Biochemist: The starting design is a 63-residue minibinder against a RelE/ParE family toxin from a type II toxin-antitoxin system in Rhizobiaceae.

Target: MQIYKTKIFARFVRRENVSDANLVEATYRANQGLIDADLGGGLIKQRVARPGQGRSGGYRTILLFRAGDIAIFLAGFAKSERENITDDDLEDLKTIAKQWLTDPKRIEKDLAAGILNEVQNDNED

Starting design: GKEEREKQVKEALPFYRRRLQEAIAAGDTEIASFASDQLLTTIAGGFDYEEYMADVEQAEKEQ

Predicted starting complex, target first:
């Protein structure tokens, strides 16, 4: 399974000290059908846990997800930030996600441009 | 402060949304890619946009 994160999400995890292992764990829960919400358009809402924190104390994230195929983390929200996105924001995220879902070459291009970064998935080895 | 930054983000979203939609309609995948990144950055970084831009500018100076 291929796991990526956006440039802005990479900044979020760097600031909040969220590890690639935390992201991989959240993706594996989604593969088992354990998600916080299905937002439509391939987008899901998922909490990312930290060591020493319960799931309710983790970060809220939005990611593009296809079970057994691909995950792209789009946005994360720290506790001190707004946890709600508007309906218009969600529509914009769906438009963005559709570009990656319908054109695999777009993913390769965005990786080369640094718009997407790879999440290290040890279980792939 | 924070409320003024939120207003600036809210005012910027229609511009980046239109830019993305126009690029998609034109079949311009390179512009659509950059417009997607701009729109996502505005949505995801909305309450931290100035902090995010400051970090980018600092990293560029260190190059």

How does it sit?

Structural biologist: Mainly on its second helix, where Leu39, Leu40, Ile43 and Ala44 cover a patch including target Ile8, Leu74, Leu93 and Ile96. Binder Arg17, Asp37 and Asp55 form salt bridges with target Asp92, Lys7 and Arg11, respectively. All structures and binding effects here come from computation, not measurement.

Biochemist: With that as the parent sequence, what's the likely effect of I43N?

Structural biologist: A large predicted loss in binding. Binder Ile43, in helix 2, rests against target Asp89, Asp92 and Leu93, and the mutant cannot be placed reliably. Asparagine's polar amide is probably a poor substitute for hydrocarbon beside that leucine.

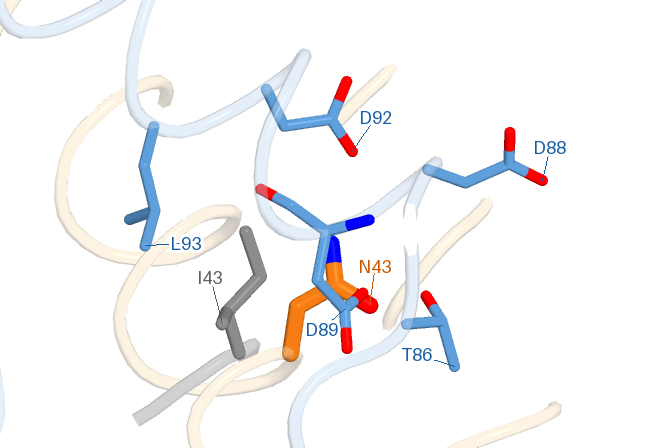
I43N on the parent's pose, with the old side chain gray, the new one orange, and target residues including Asp89, Asp92 and Leu93 blue. Only one of the repeated predictions is pictured each time, with dashes for its possible hydrogen bonds; some don't hold up in repeat predictions, and the text doesn't count them.

Biochemist: Should I24S with Y52L be considered a gain-of-binding mutant?

Structural biologist: No, it is predicted to lose binding. In helix 1, Ser24 replaces packing against target Gln99 with a hydrogen bond, and binder Ser36 also bonds to that glutamine. In helix 3, Tyr52 lies against target Ile8 and Arg11, whereas Leu52 finds no lasting partner, and binder Asp55 loses its salt bridge. Lost packing may outweigh the new bonds, but I can't separate the mutations.

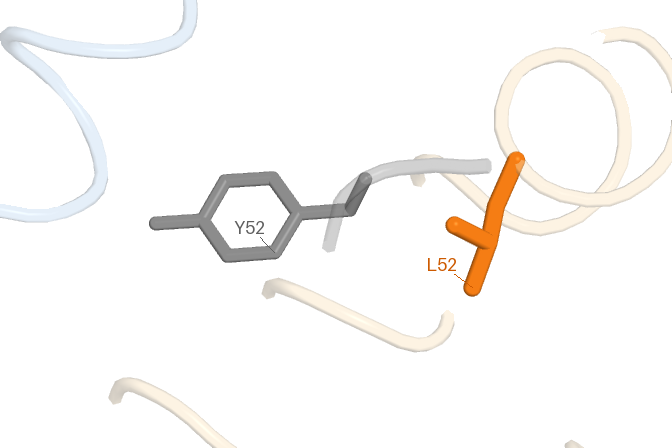
Y52L with the parent overlaid on the mutant's pose, and no target residue near enough to draw.

Biochemist: In what direction, if any, would D55E move binding?

Structural biologist: Predicted binding stays about put. Binder Asp55, in helix 3, pairs with target Arg11, while the longer glutamate gives that up and only grazes target Arg15. This suggests the bridge contributes little. The parent sequence keeps aspartate.

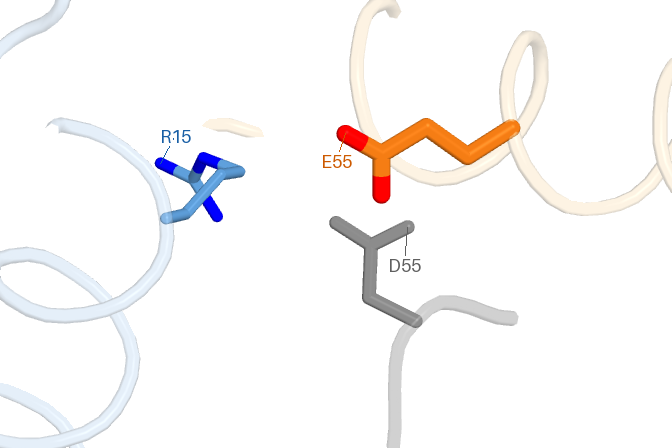
D55E near target Arg15, with the parent overlaid on the mutant's pose.

Biochemist: Suppose someone swaps in I24L. Is that an upgrade?

Structural biologist: More of a wash, by the prediction. Both side chains lean on target Gln99, so the different branching seems unimportant here. Ile24 stays.

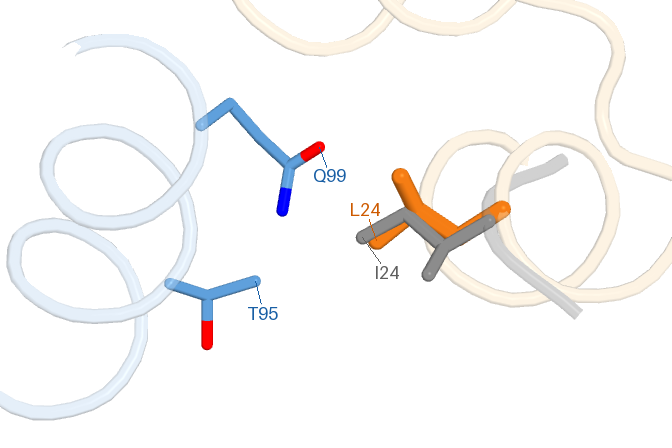
I24L beside target Thr95 and Gln99.

Biochemist: What's the likely effect of L40W with F47D?

Structural biologist: A large computed loss. Binder Leu40 nestles against target Thr6, Ile8 and Leu74, while Phe47, in a binder loop, only brushes target Glu81. The mutant has no dependable docking arrangement. Tryptophan may be too bulky for the patch, though replacing an aromatic ring with a charge near that glutamate could also hurt.

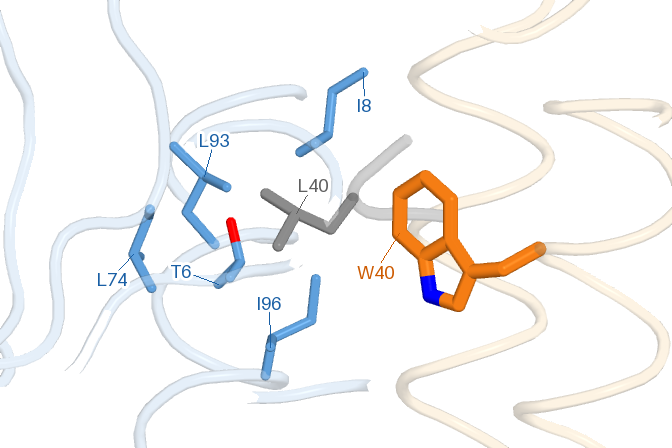
L40W on the parent's pose, among target Thr6, Ile8, Leu74, Leu93 and Ile96.

Biochemist: Does I24S with S36L count as a gain of binding?

Structural biologist: No, predicted binding falls sharply. In the parent sequence, Ile24 meets target Gln99 and Ser36 lies against target Ile96. The mutant's placement is uncertain. Leucine might crowd a close approach of helix 2, but neither mutation is tested alone.

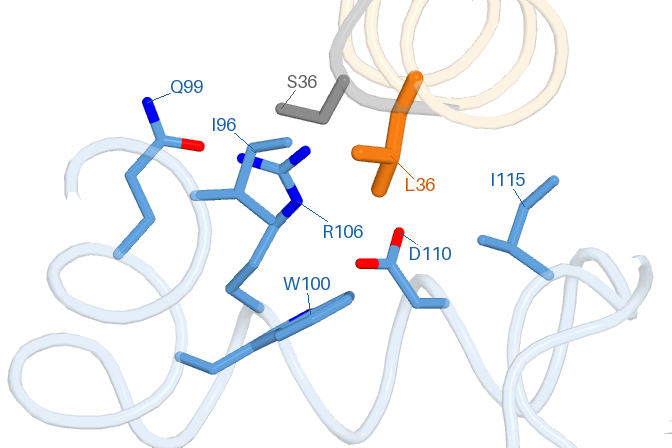
S36L with target Ile96, Gln99, Trp100, Arg106, Asp110 and Ile115.

Biochemist: Which way, if any, would F34L with L40V move binding?

Structural biologist: Upward, by a large predicted margin. Binder Phe34 contacts target Ile115, while Leu34 has no consistent partner. Val40 keeps target Ile8 and Leu74 and exchanges Thr6 for Leu93. Binder Thr41 now reaches target Ile8, although binder Ile43 leaves target Asp92 and the Asp55 bridge to target Arg11 goes. Smaller side chains may let helix 2 settle better, but the credit belongs to the pair. This mutant becomes the parent sequence.

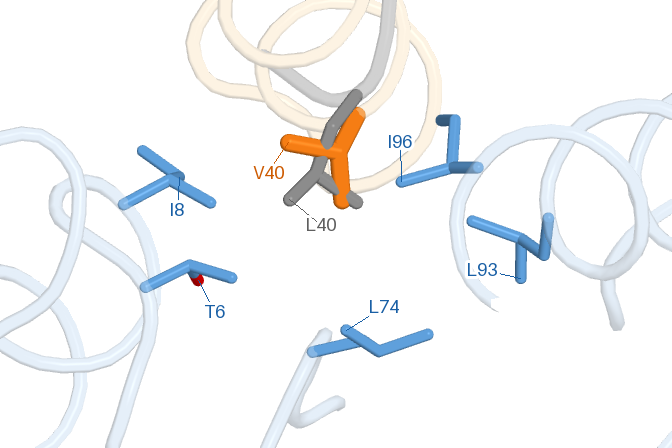
L40V among target Thr6, Ile8, Leu74, Leu93 and Ile96.

Biochemist: Suppose V40D goes in. Would that be an upgrade?

Structural biologist: No, a severe predicted downgrade. Binder Val40 sits against target Ile8, Leu74 and Leu93, and with aspartate no trustworthy complex emerges. The likely cost is stripping water from a carboxylate among hydrophobic groups that cannot compensate for it.

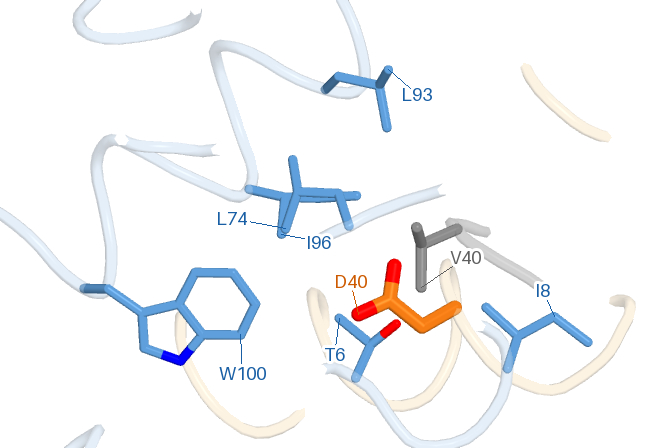
V40D on the parent's pose, with target Thr6, Ile8, Leu74, Leu93, Ile96 and Trp100.

Biochemist: What effect should we expect from D37I?

Structural biologist: No real change in modelled binding. Binder Asp37 bridges to target Lys7 and touches Ile115. Isoleucine loses the charge pairing but lies against both, while binder Val40 trades target Ile8 and Leu93 for Ile96. Contact with lysine's hydrocarbon stem may offset the lost bridge. The parent sequence retains Asp37.

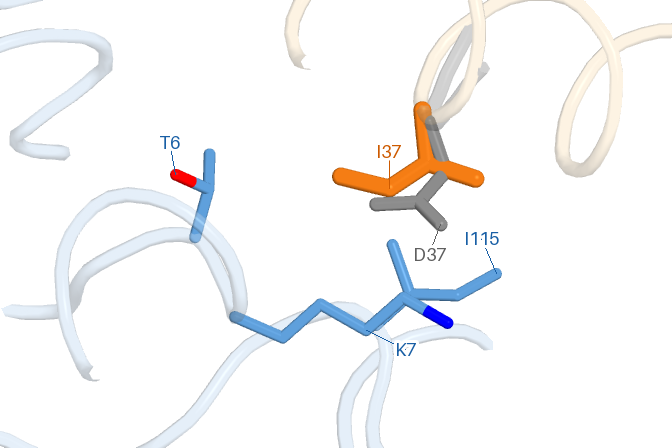
D37I beside target Thr6, Lys7 and Ile115.

Biochemist: Should P14V be considered a gain-of-binding mutation?

Structural biologist: Yes, it is predicted to gain binding. Neither residue at this helix 1 position holds on to the target, so direct contacts don't explain it. Proline lacks the backbone amide hydrogen that helices use, and valine might make the helix more regular. Meanwhile, binder Val40 shifts from target Ile8, Leu74 and Leu93 to Thr6 and Ile96. Val14 joins the parent sequence.

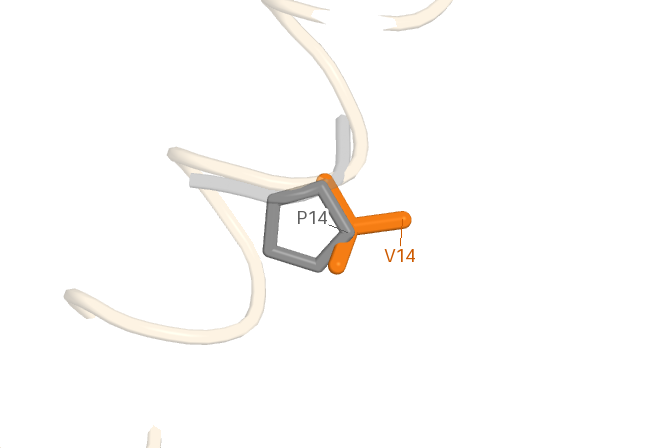
P14V, with no target residue close enough to be shown.

Biochemist: In what direction, if any, would R17H with L39F take binding?

Structural biologist: Steeply downward in the prediction. Binder Arg17 reaches from helix 1 to pair with target Asp92, and binder Leu39 rests on target Asp92 and Ile96. The mutant has no reliable bound position. Histidine is shorter and mostly uncharged, and phenylalanine is bulkier than leucine, so either could disturb this area.

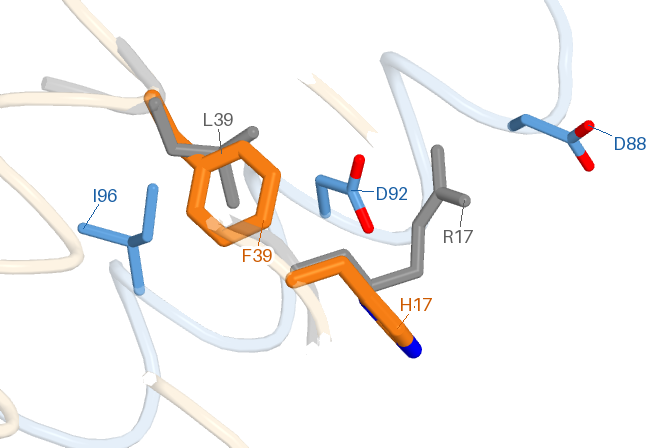
L39F and R17H on the parent's pose, near target Asp88, Asp92 and Ile96.

Biochemist: Would swapping in L34W and I43H be an upgrade?

Structural biologist: No, a predicted downgrade. Binder residue 34 only skims target Ile115 either way. His43 hydrogen-bonds to target Asp89 and Asp92 but lacks isoleucine's contact with Leu93, and binder Val40 exchanges target Thr6 and Ile96 for Leu74. Together with I43N, this suggests position 43 prefers hydrocarbon, though the tryptophan may share the blame.

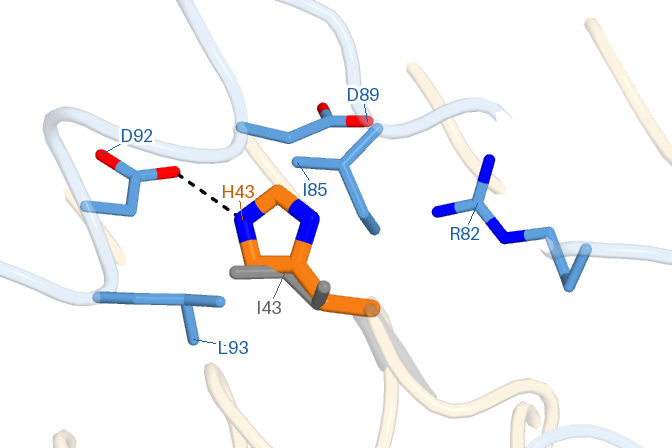
I43H with target Arg82, Ile85, Asp89, Asp92 and Leu93.

Biochemist: What's the likely effect of L13E?

Structural biologist: A loss in predicted binding. Binder Leu13, in helix 1, scarcely reaches target Asp89, and glutamate puts a negative charge near that aspartate, so repulsion is a plausible cause. Binder Val40 also moves from target Thr6 and Ile96 to Leu74 and Leu93.

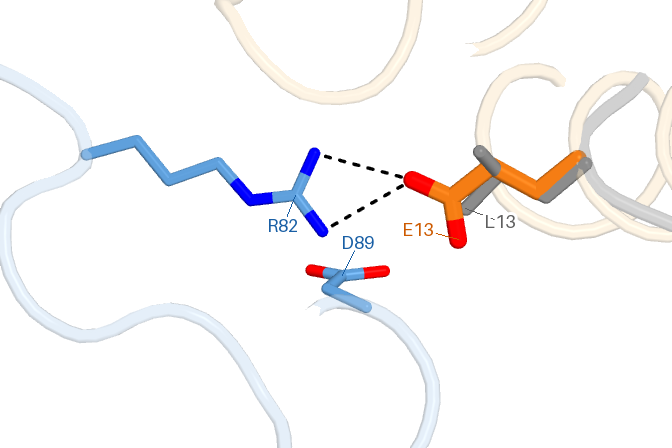
L13E near target Arg82 and Asp89.

Biochemist: Is A32L a gain-of-binding mutation?

Structural biologist: No, it is computed to be about neutral. Binder Ala32, in helix 2, makes a backbone hydrogen bond with target Arg106. Leucine instead lies along target Gln99 and Arg106, and binder Val40 adds target Leu74. There seems to be room, but little reward for filling it. Ala32 stays.

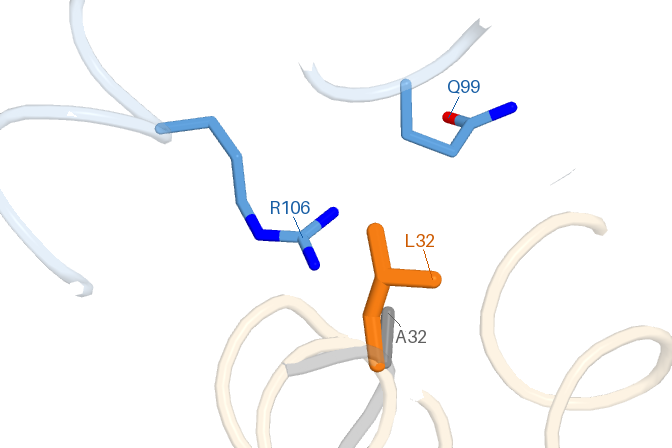
A32L beside target Gln99 and Arg106.

Biochemist: Which way, if any, would R17K with L39F shift binding?

Structural biologist: Far downward, as modelled. Lys17 preserves the salt bridge to target Asp92, and Phe39 keeps target Asp92 and Ile96 while adding Leu93. But their neighbours rearrange: binder Ser36 loses target Ile96, binder Ile43 trades target Leu93 for Ile85, and binder Leu20 trades target Thr95 for Ile96. The ring may be displacing them. Both mutants containing Phe39 fare badly, but both also lose Arg17, so the cause remains open.

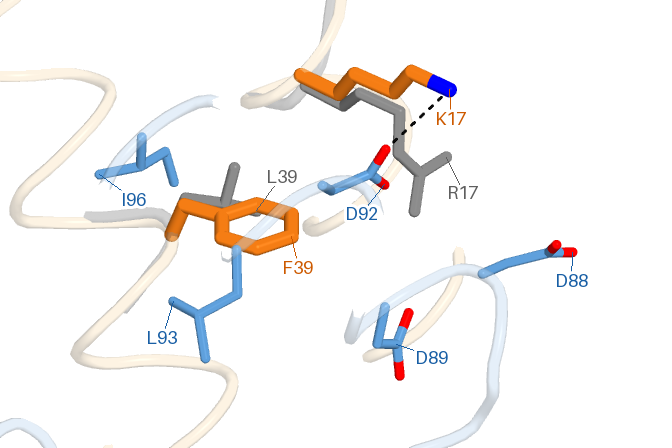
L39F and R17K with target Asp88, Asp89, Asp92, Leu93 and Ile96.

Biochemist: Suppose someone swaps in V40I. Is that an upgrade?

Structural biologist: No, the prediction is a wash. Binder Ile40 keeps valine's contacts with target Thr6 and Ile96 and adds Leu74 and Trp100, while binder Leu20 moves from target Thr95 to Ile96. The extra carbon apparently fits without helping, so Val40 stays.

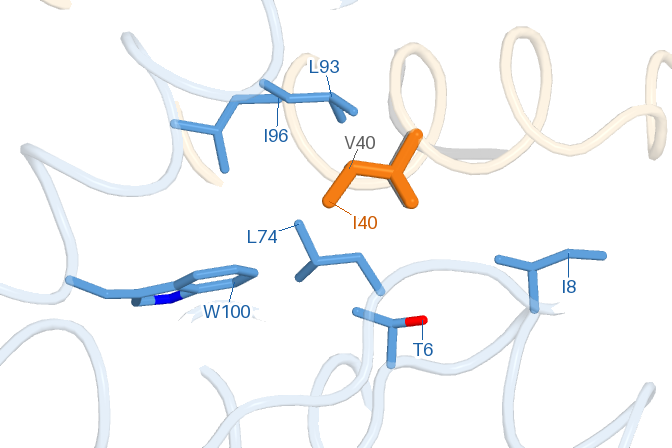
V40I among target Thr6, Ile8, Leu74, Leu93, Ile96 and Trp100.

Biochemist: Which design comes out best overall?

Structural biologist: The one carrying P14V, F34L and L40V. Its predicted binding is far better than the starting design's, and its interface is modelled with confidence.

Final design: GKEEREKQVKEALVFYRRRLQEAIAAGDTEIASLASDQLVTTIAGGFDYEEYMADVEQAEKEQ

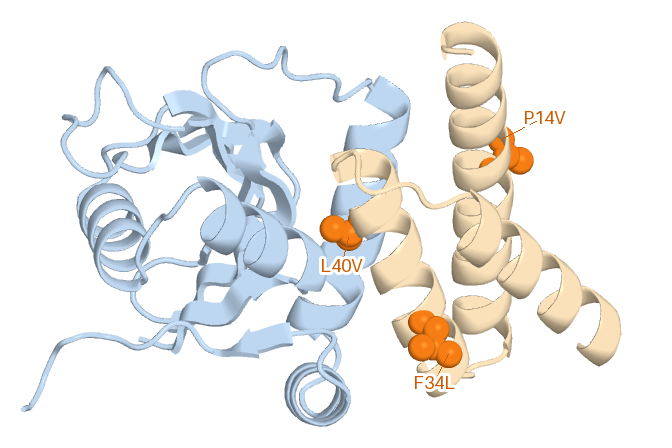
The final complex, with the target pale blue, the binder pale orange, and the side chains changed by P14V, F34L and L40V as orange spheres.

Biochemist: So what does this target want from a binder?

Structural biologist: The predictions favor a helix presenting modest aliphatic side chains to target Ile8, Leu93 and Ile96. On the binder, that means leucine at 39, valine or isoleucine at 40 and isoleucine at 43, flanked by small Ser36, Thr41 and Ala44. Helix 1 does better with valine than proline at 14, and supplies Arg17 for target Asp92, plus Leu20 and an isoleucine or leucine at 24 for target Thr95 and Gln99.

At the polar edge, binder Thr29, Ala32, Ser33 and Ser36 hydrogen-bond to the target stretch bearing Arg106, Lys109 and Asp110. Binder positions 32 and 37 tolerate larger hydrophobic residues, and the salt bridges from 37 and 55 appear dispensable.

The predictions argue against a negative charge at binder position 40 or 13 and a polar residue at 43. Less certainly, since the evidence comes from paired mutations, they also disfavor aromatic rings at 39 or 40, added bulk at 36, serine at 24, and replacing Arg17.